Client: What surface does this nanobody cover on its target, a DinB-like domain-containing protein from Chloroflexota?

Consultant: A mostly helical patch and an adjoining loop, mixing hydrophobic and charged side chains. Every structure and outcome here is computed, and none is measured.

Client: The target sequence is: MKSEIIQSYLDLMDSQRETVLSMLDGLSDEQLWQRPAPKEWSIGEILDHNYLLMASFLPAVRNLYGWFGWYGRLRRSRTYATKIEDVYRDPKFPQWVGFLWTPRFNTRKPVPLEILKAELRGLHSDIRQFYEDKEEDILGSLHLYDPVFGWINLIVTLRIGIYHDQLHFDDVIKQFNEIKRMETP

The starting nanobody is: QVQLQESGGGLVQPGGSLRLSCSASGSLSSINIVGWYRQALGKQRELVANIQDSGNAAYIDSVKGRFTISRDNAKNMVYLQMNSLKPEDTAVYFCNAEKFIFFAGPGRYNYWGQGTQVTVSS

Structure prediction before any mutation:
Amino acid sequence: MKSEIIQSYLDLMDSQRETVLSMLDGLSDEQLWQRPAPKEWSIGEILDHNYLLMASFLPAVRNLYGWFGWYGRLRRSRTYATKIEDVYRDPKFPQWVGFLWTPRFNTRKPVPLEILKAELRGLHSDIRQFYEDKEEDILGSLHLYDPVFGWINLIVTLRIGIYHDQLHFDDVIKQFNEIKRMETP
Amino acid sequence: QVQLQESGGGLVQPGGSLRLSCSASGSLSSINIVGWYRQALGKQRELVANIQDSGNAAYIDSVKGRFTISRDNAKNMVYLQMNSLKPEDTAVYFCNAEKFIFFAGPGRYNYWGQGTQVTVSS
Repeated sequence: MKSEIIQSYLDLMDSQRETVLSMLDGLSDEQLWQRPAPKEWSIGEILDHNYLLMASFLPAVRNLYGWFGWYGRLRRSRTYATKIEDVYRDPKFPQWVGFLWTPRFNTRKPVPLEILKAELRGLHSDIRQFYEDKEEDILGSLHLYDPVFGWINLIVTLRIGIYHDQLHFDDVIKQFNEIKRMETP
Repeated sequence: QVQLQESGGGLVQPGGSLRLSCSASGSLSSINIVGWYRQALGKQRELVANIQDSGNAAYIDSVKGRFTISRDNAKNMVYLQMNSLKPEDTAVYFCNAEKFIFFAGPGRYNYWGQGTQVTVSS
């Protein structure tokens, strides 16, 4: 039985990504990697940050499910969260978390846009392949610990990643619009 | 922690093939992305191809369809099969491994090999 909520989240993940990536076609490599200010990330760096966050999460989710899926079946909850509000818009969200989510030790070498696109698409395909055939109640019954959000189940974990992606995709859109505004005096 | 050693470079005629190999001294199972970069004389080092642990590969447009990257985690090996070589492919090729860190936020560490020369001359 495929979960309608999981499928809707995976569709959202993919659709919001493709909206932004299609908009970026035609950017030069210079525009892609030019920081708008010394302390602000370029579009390329923002895309790489989104990739790195989700790529770091997926092994943890897979390992938890692999080692404890049997335990999830034994402890199946009839009630589990499937939705969460946008945590990045919550006034209580700790501002120091941006410090944790910024790659402080690795400035990635510039690569062409097609590489960034292929990496994000490949990663999201891996996430889809993992989640789409899993039982919703097992995903809802297994929890991982996040130092910012505490104990969250694997469904909420996916949703939070989708909110994070959009947070930074909004920054990409803002920078792209500024680039195009400067090109059309 | 991970040391990389390239081999398989050399001189080849245009249209020829080479297979680059990269052996890792540590376990590749802990490495998230492996890749090949190249640096032609007078140019900056550029990514050629990379491959995620899942097998997803990405290529720059100039090598798509001609080059194939692969990794064998059990043997701690990374390969780059280069077919239909062109003089423009002449460069030093470097093996690269990236390990993602999660503890203090997302980040990555890079490991580099010493490079192997590929020369494509008519």

Numbering is sequential along each chain, with no antibody scheme. Each round's replacements go into the template, the best nanobody so far. I'm tempted to drop S54→K/R108→A from the panel. Would I miss a better binder?

Consultant: No, drop it; predicted binding declines sharply, and no reliable pose emerges. In the template, S54 in CDR2 hydrogen-bonds to target D126, and R108 in CDR3 forms a salt bridge with target D48. Alanine cannot keep that bridge, and lysine may be too long for the serine's place, but the two effects can't be separated.

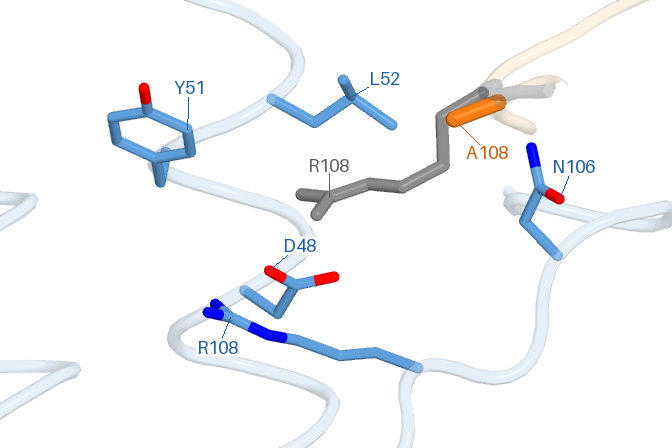
R108→A laid onto the template's pose near target D48, Y51 and L52, with the old side chain gray, the new one orange and target residues blue. Each close-up shows one of several predicted models, with close polar atoms joined by dashes; the text follows the consensus of the predictions, so the two can differ.

Client: What would you expect N56→Q to do to binding strength?

Consultant: Probably nothing, so the template stays. In CDR2, N56 rests against target G122 and hydrogen-bonds to its backbone and to D126. The longer glutamine loses the backbone bond but keeps the rest, while binder Q52 gains a hydrogen bond to target Y51.

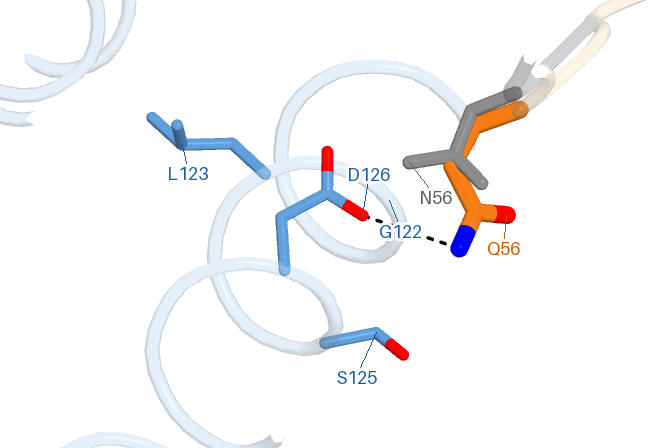
N56→Q beside target G122 and D126.

Client: What does Q52→R/R108→K do to affinity?

Consultant: It greatly reduces predicted affinity, leaving no trustworthy pose. Binder Q52, in CDR2, lies against target Y51, where arginine may be too bulky. At binder 108, lysine keeps the charge but has less reach and fewer hydrogen-bond donors for target D48. Either change could be responsible.

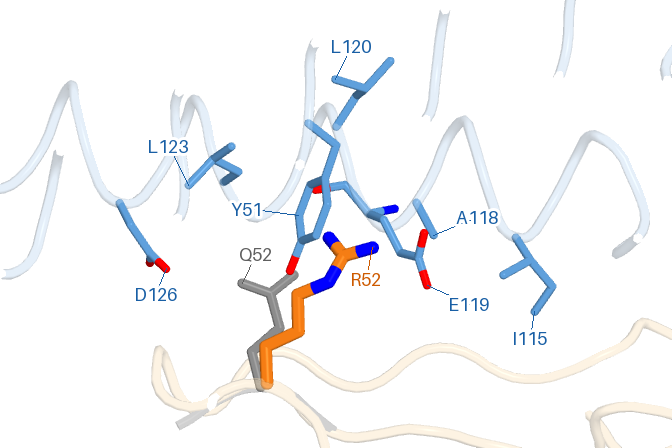
Q52→R laid onto the template's pose near target Y51, E119 and D126.

Client: Does Q52→H improve binding, or is it a liability?

Consultant: It's a serious liability in the predictions. The complex is too uncertain to show new contacts, but I infer that a rigid ring fits poorly where flexible glutamine lies against target Y51.

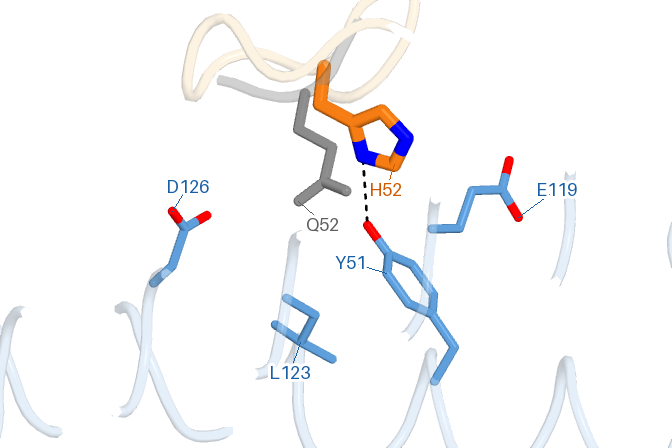
Q52→H near target Y51, E119 and L123.

Client: Quick check on P106→F: gain, loss, or wash?

Consultant: A predicted gain, and it becomes the template. Proline at this CDR3 position touches target L52 and W101; phenylalanine keeps L52 and trades W101 for L53. A broad aromatic face plausibly covers those two helix leucines better.

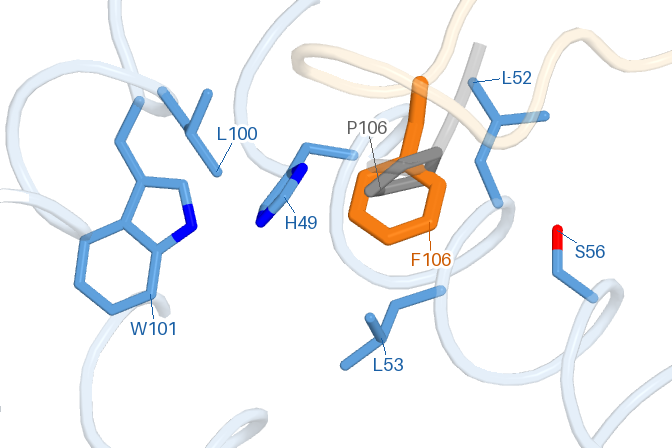
P106→F among target L52, L53 and W101.

Client: Would I miss a better binder by skipping Q52→R on its own?

Consultant: No, predicted binding declines. In this template, glutamine touches target Y51 and hydrogen-bonds to the backbone of E119. Arginine instead hydrogen-bonds to Y51, meets L123 and forms a salt bridge with D126. Those attractive contacts don't explain the loss; the cost of fitting a large, charged group here might.

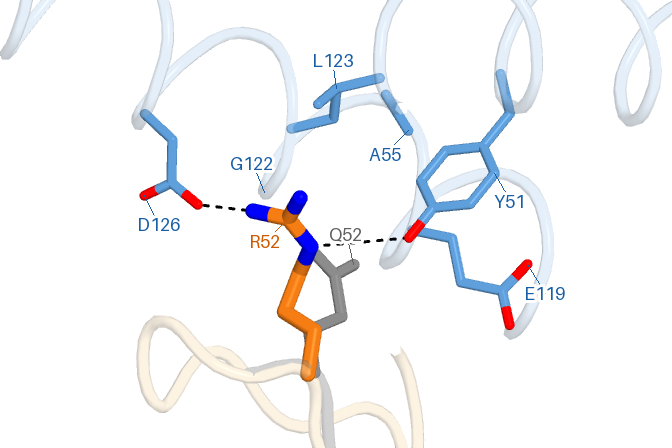
Q52→R among target Y51, E119, L123 and D126.

Client: What effect would you expect from I33→L?

Consultant: Probably stronger binding, so it joins F106 in the template. Isoleucine in CDR1 sits against target Y51, whereas leucine only grazes Y51 and E119. The contacts offer no clear reason for the improvement.

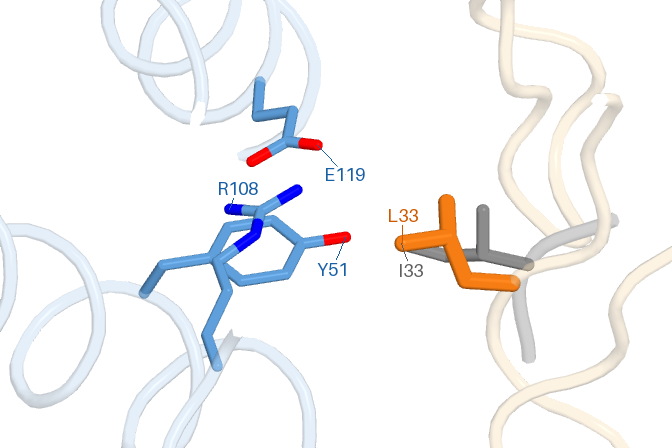
I33→L near target Y51 and E119.

Client: What happens to affinity with R108→Q?

Consultant: Predicted affinity falls steeply. The binder's arginine pairs with target D48 and lies against L52 and the target's own R108, despite their like charges. Neutral glutamine hydrogen-bonds to target R104 instead, and the pose shifts. Binder E98 gains a salt bridge to R104 and binder F102 meets target F57, but neither compensates. I infer that the D48 bridge helps hold the nanobody in place.

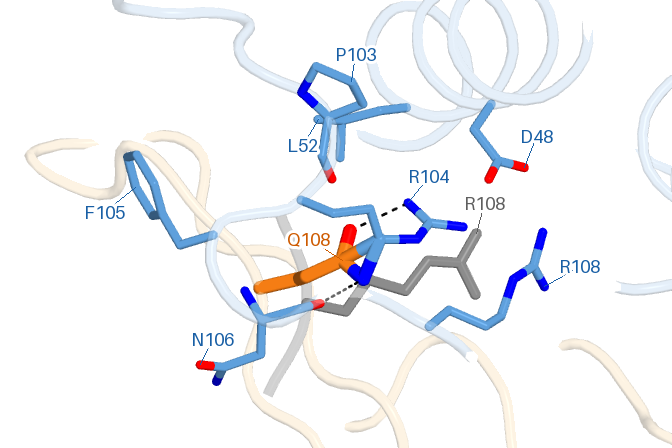
R108→Q with target D48, L52 and R104.

Client: On the current template, is N56→Q an improvement or a liability?

Consultant: Neither; it's predicted to be neutral again and isn't adopted. Glutamine gives up the bond to the backbone of target G122, but rests against G122 and D126 and keeps the D126 hydrogen bond. Either amide seems to serve.

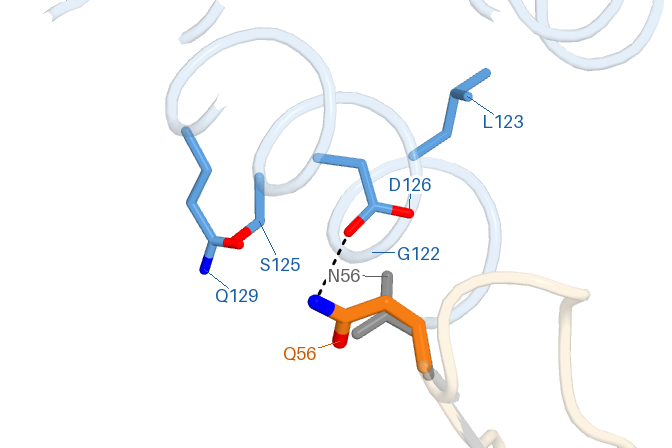
N56→Q near target G122, S125 and D126.

Client: F100→R: gain, loss, or wash?

Consultant: A large predicted loss. Binder F100, in CDR3, covers target Y51, L52 and A55. Arginine still reaches L52 and A55, even bonding to the A55 backbone, but loses Y51. Binder R45 also ends up near the like-charged target K109. A charged chain is probably a poor substitute for a ring on this hydrophobic patch.

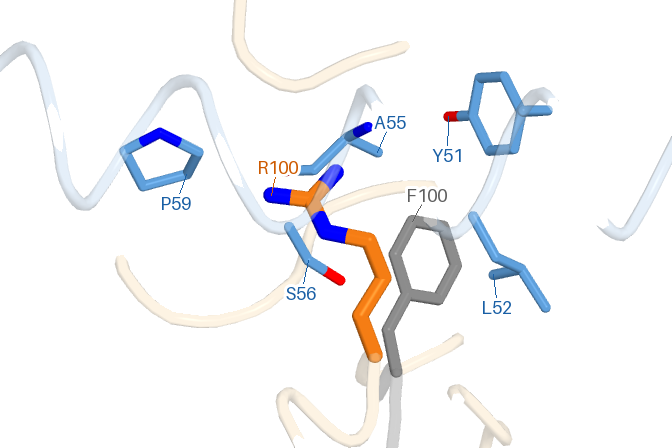
F100→R against target Y51, L52 and A55.

Client: I'm inclined to leave out N56→G/G105→F. Would that cost me a better binder?

Consultant: No, predicted binding is far weaker. Glycine at 56 loses the hydrogen bonds to target G122 and D126. At 105 in CDR3, where glycine has no steady contact, the new ring merely brushes the target's F105. Framework residues L47, I60 and D61 lose their packing against target V111, P112 and E114, respectively. New contacts elsewhere, including a salt bridge from binder D53 to target R62, don't rescue it. Neither replacement can be blamed alone.

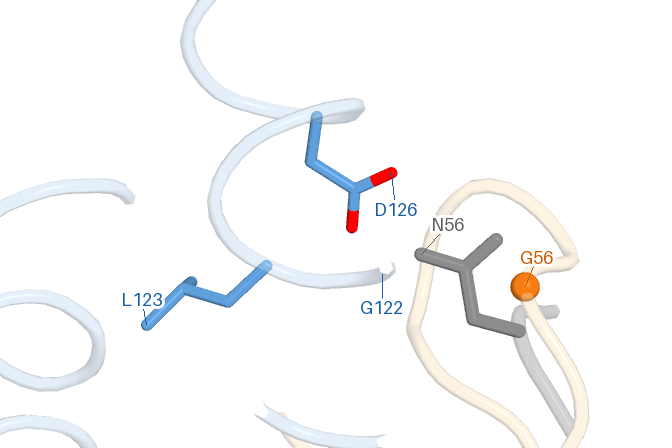
N56→G beside target G122 and D126.

Client: How would you expect Q52→S/N56→Q to affect binding?

Consultant: It probably strengthens it, and both replacements enter the template. Serine gives up glutamine's contacts with target Y51 and E119 and makes no lasting ones, while Q56 holds G122 and D126 as before. N56→Q alone is neutral on the same template, which points to the serine or the combination. Relief of crowding at 52 would fit the poor showing of histidine and arginine there.

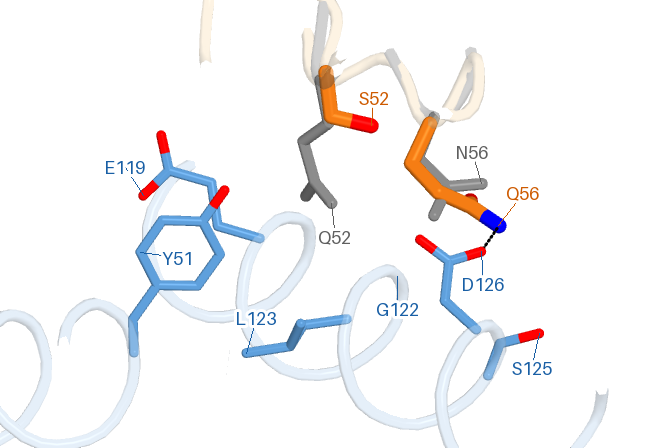
Q52→S/N56→Q near target Y51, E119, G122 and D126.

Client: And what does Q56→N/R108→W do to affinity?

Consultant: It reduces it severely in the predictions, with no dependable pose. Both amides at 56 bond to target D126 in earlier rounds, so I suspect the tryptophan, which is bulky and cannot form a salt bridge with target D48. This pair doesn't isolate it, though.

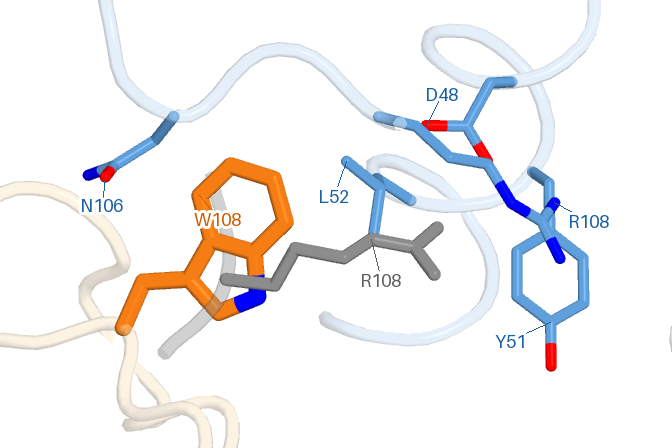
R108→W laid onto the template's pose near target D48, Y51 and L52.

Client: Does F100→L help binding or hurt it?

Consultant: It's predicted to hurt badly. Of phenylalanine's target partners, Y51, L52 and A55, leucine keeps only A55, and a new hydrogen bond from binder N32 to Y51 doesn't make up the difference. Hydrophobicity alone seems insufficient: like arginine, leucine lacks the ring that spans all three.

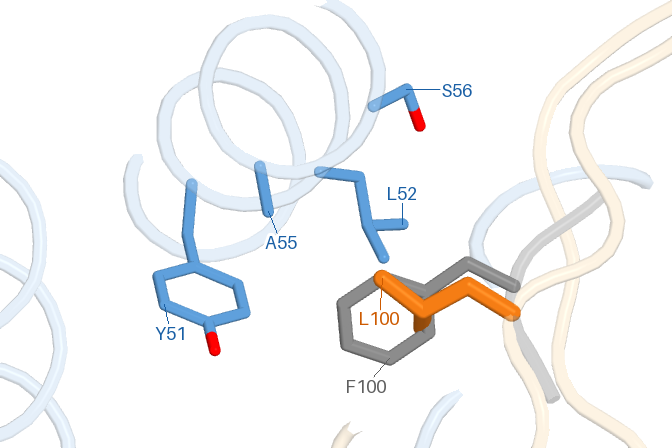
F100→L by target Y51, L52 and A55.

Client: Is L33→V a gain, a loss, or a wash?

Consultant: A predicted wash, so leucine stays. Leucine skims target Y51 and E119, and valine skims only Y51, while the backbone of binder A104 gains a hydrogen bond to target R104. With so little contact at 33, the smaller side chain seems tolerated.

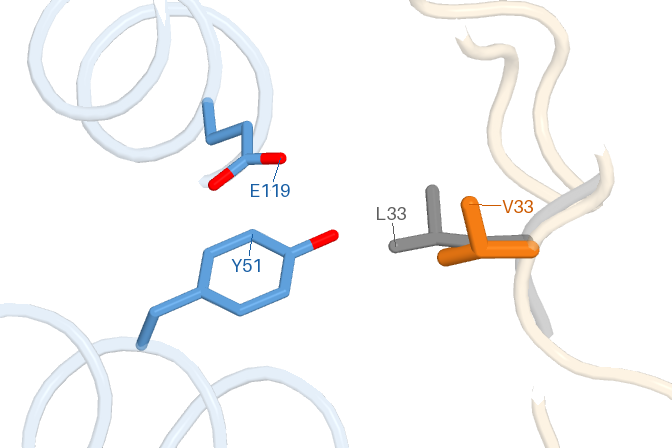
L33→V near target Y51 and E119.

Client: Which design comes out best overall?

Consultant: The one carrying I33→L/Q52→S/N56→Q/P106→F. It is predicted to bind far better than the start, with a confidently modelled interface.

Its sequence is: QVQLQESGGGLVQPGGSLRLSCSASGSLSSINLVGWYRQALGKQRELVANISDSGQAAYIDSVKGRFTISRDNAKNMVYLQMNSLKPEDTAVYFCNAEKFIFFAGFGRYNYWGQGTQVTVSS

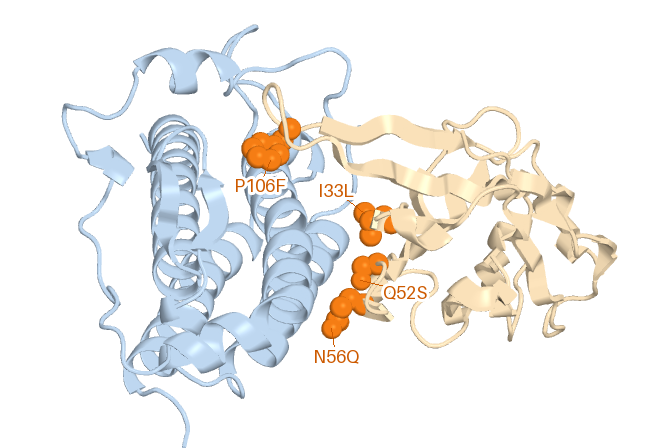
The whole final complex, with the target pale blue, the nanobody pale orange and the side chains that differ from the start as orange spheres.

Client: So what does this target want from a binder?

Consultant: In CDR3, the predictions favor arginine at 108 to pair with target D48, and phenylalanine at 100 to cover target Y51, L52 and A55. They also favor phenylalanine at 106, which in the final model lies against target L53 and S56, beside binder F102. The backbones of binder 105 and 106 hydrogen-bond to target R104.

In CDR2, they favor small serine at 52, at least alongside Q56, and an amide at 56 that joins S54 in bonding to target D126. At 33 in CDR1, leucine or valine serves.

Binder N50 bonds to target E119, and framework L47, I60 and D61 cover the target stretch from V111 to I115, though no round tests those positions. The predictions argue against bulky side chains at binder 52, giving up the ring at 100, or replacing the arginine at 108, even when the substitute makes new contacts of its own.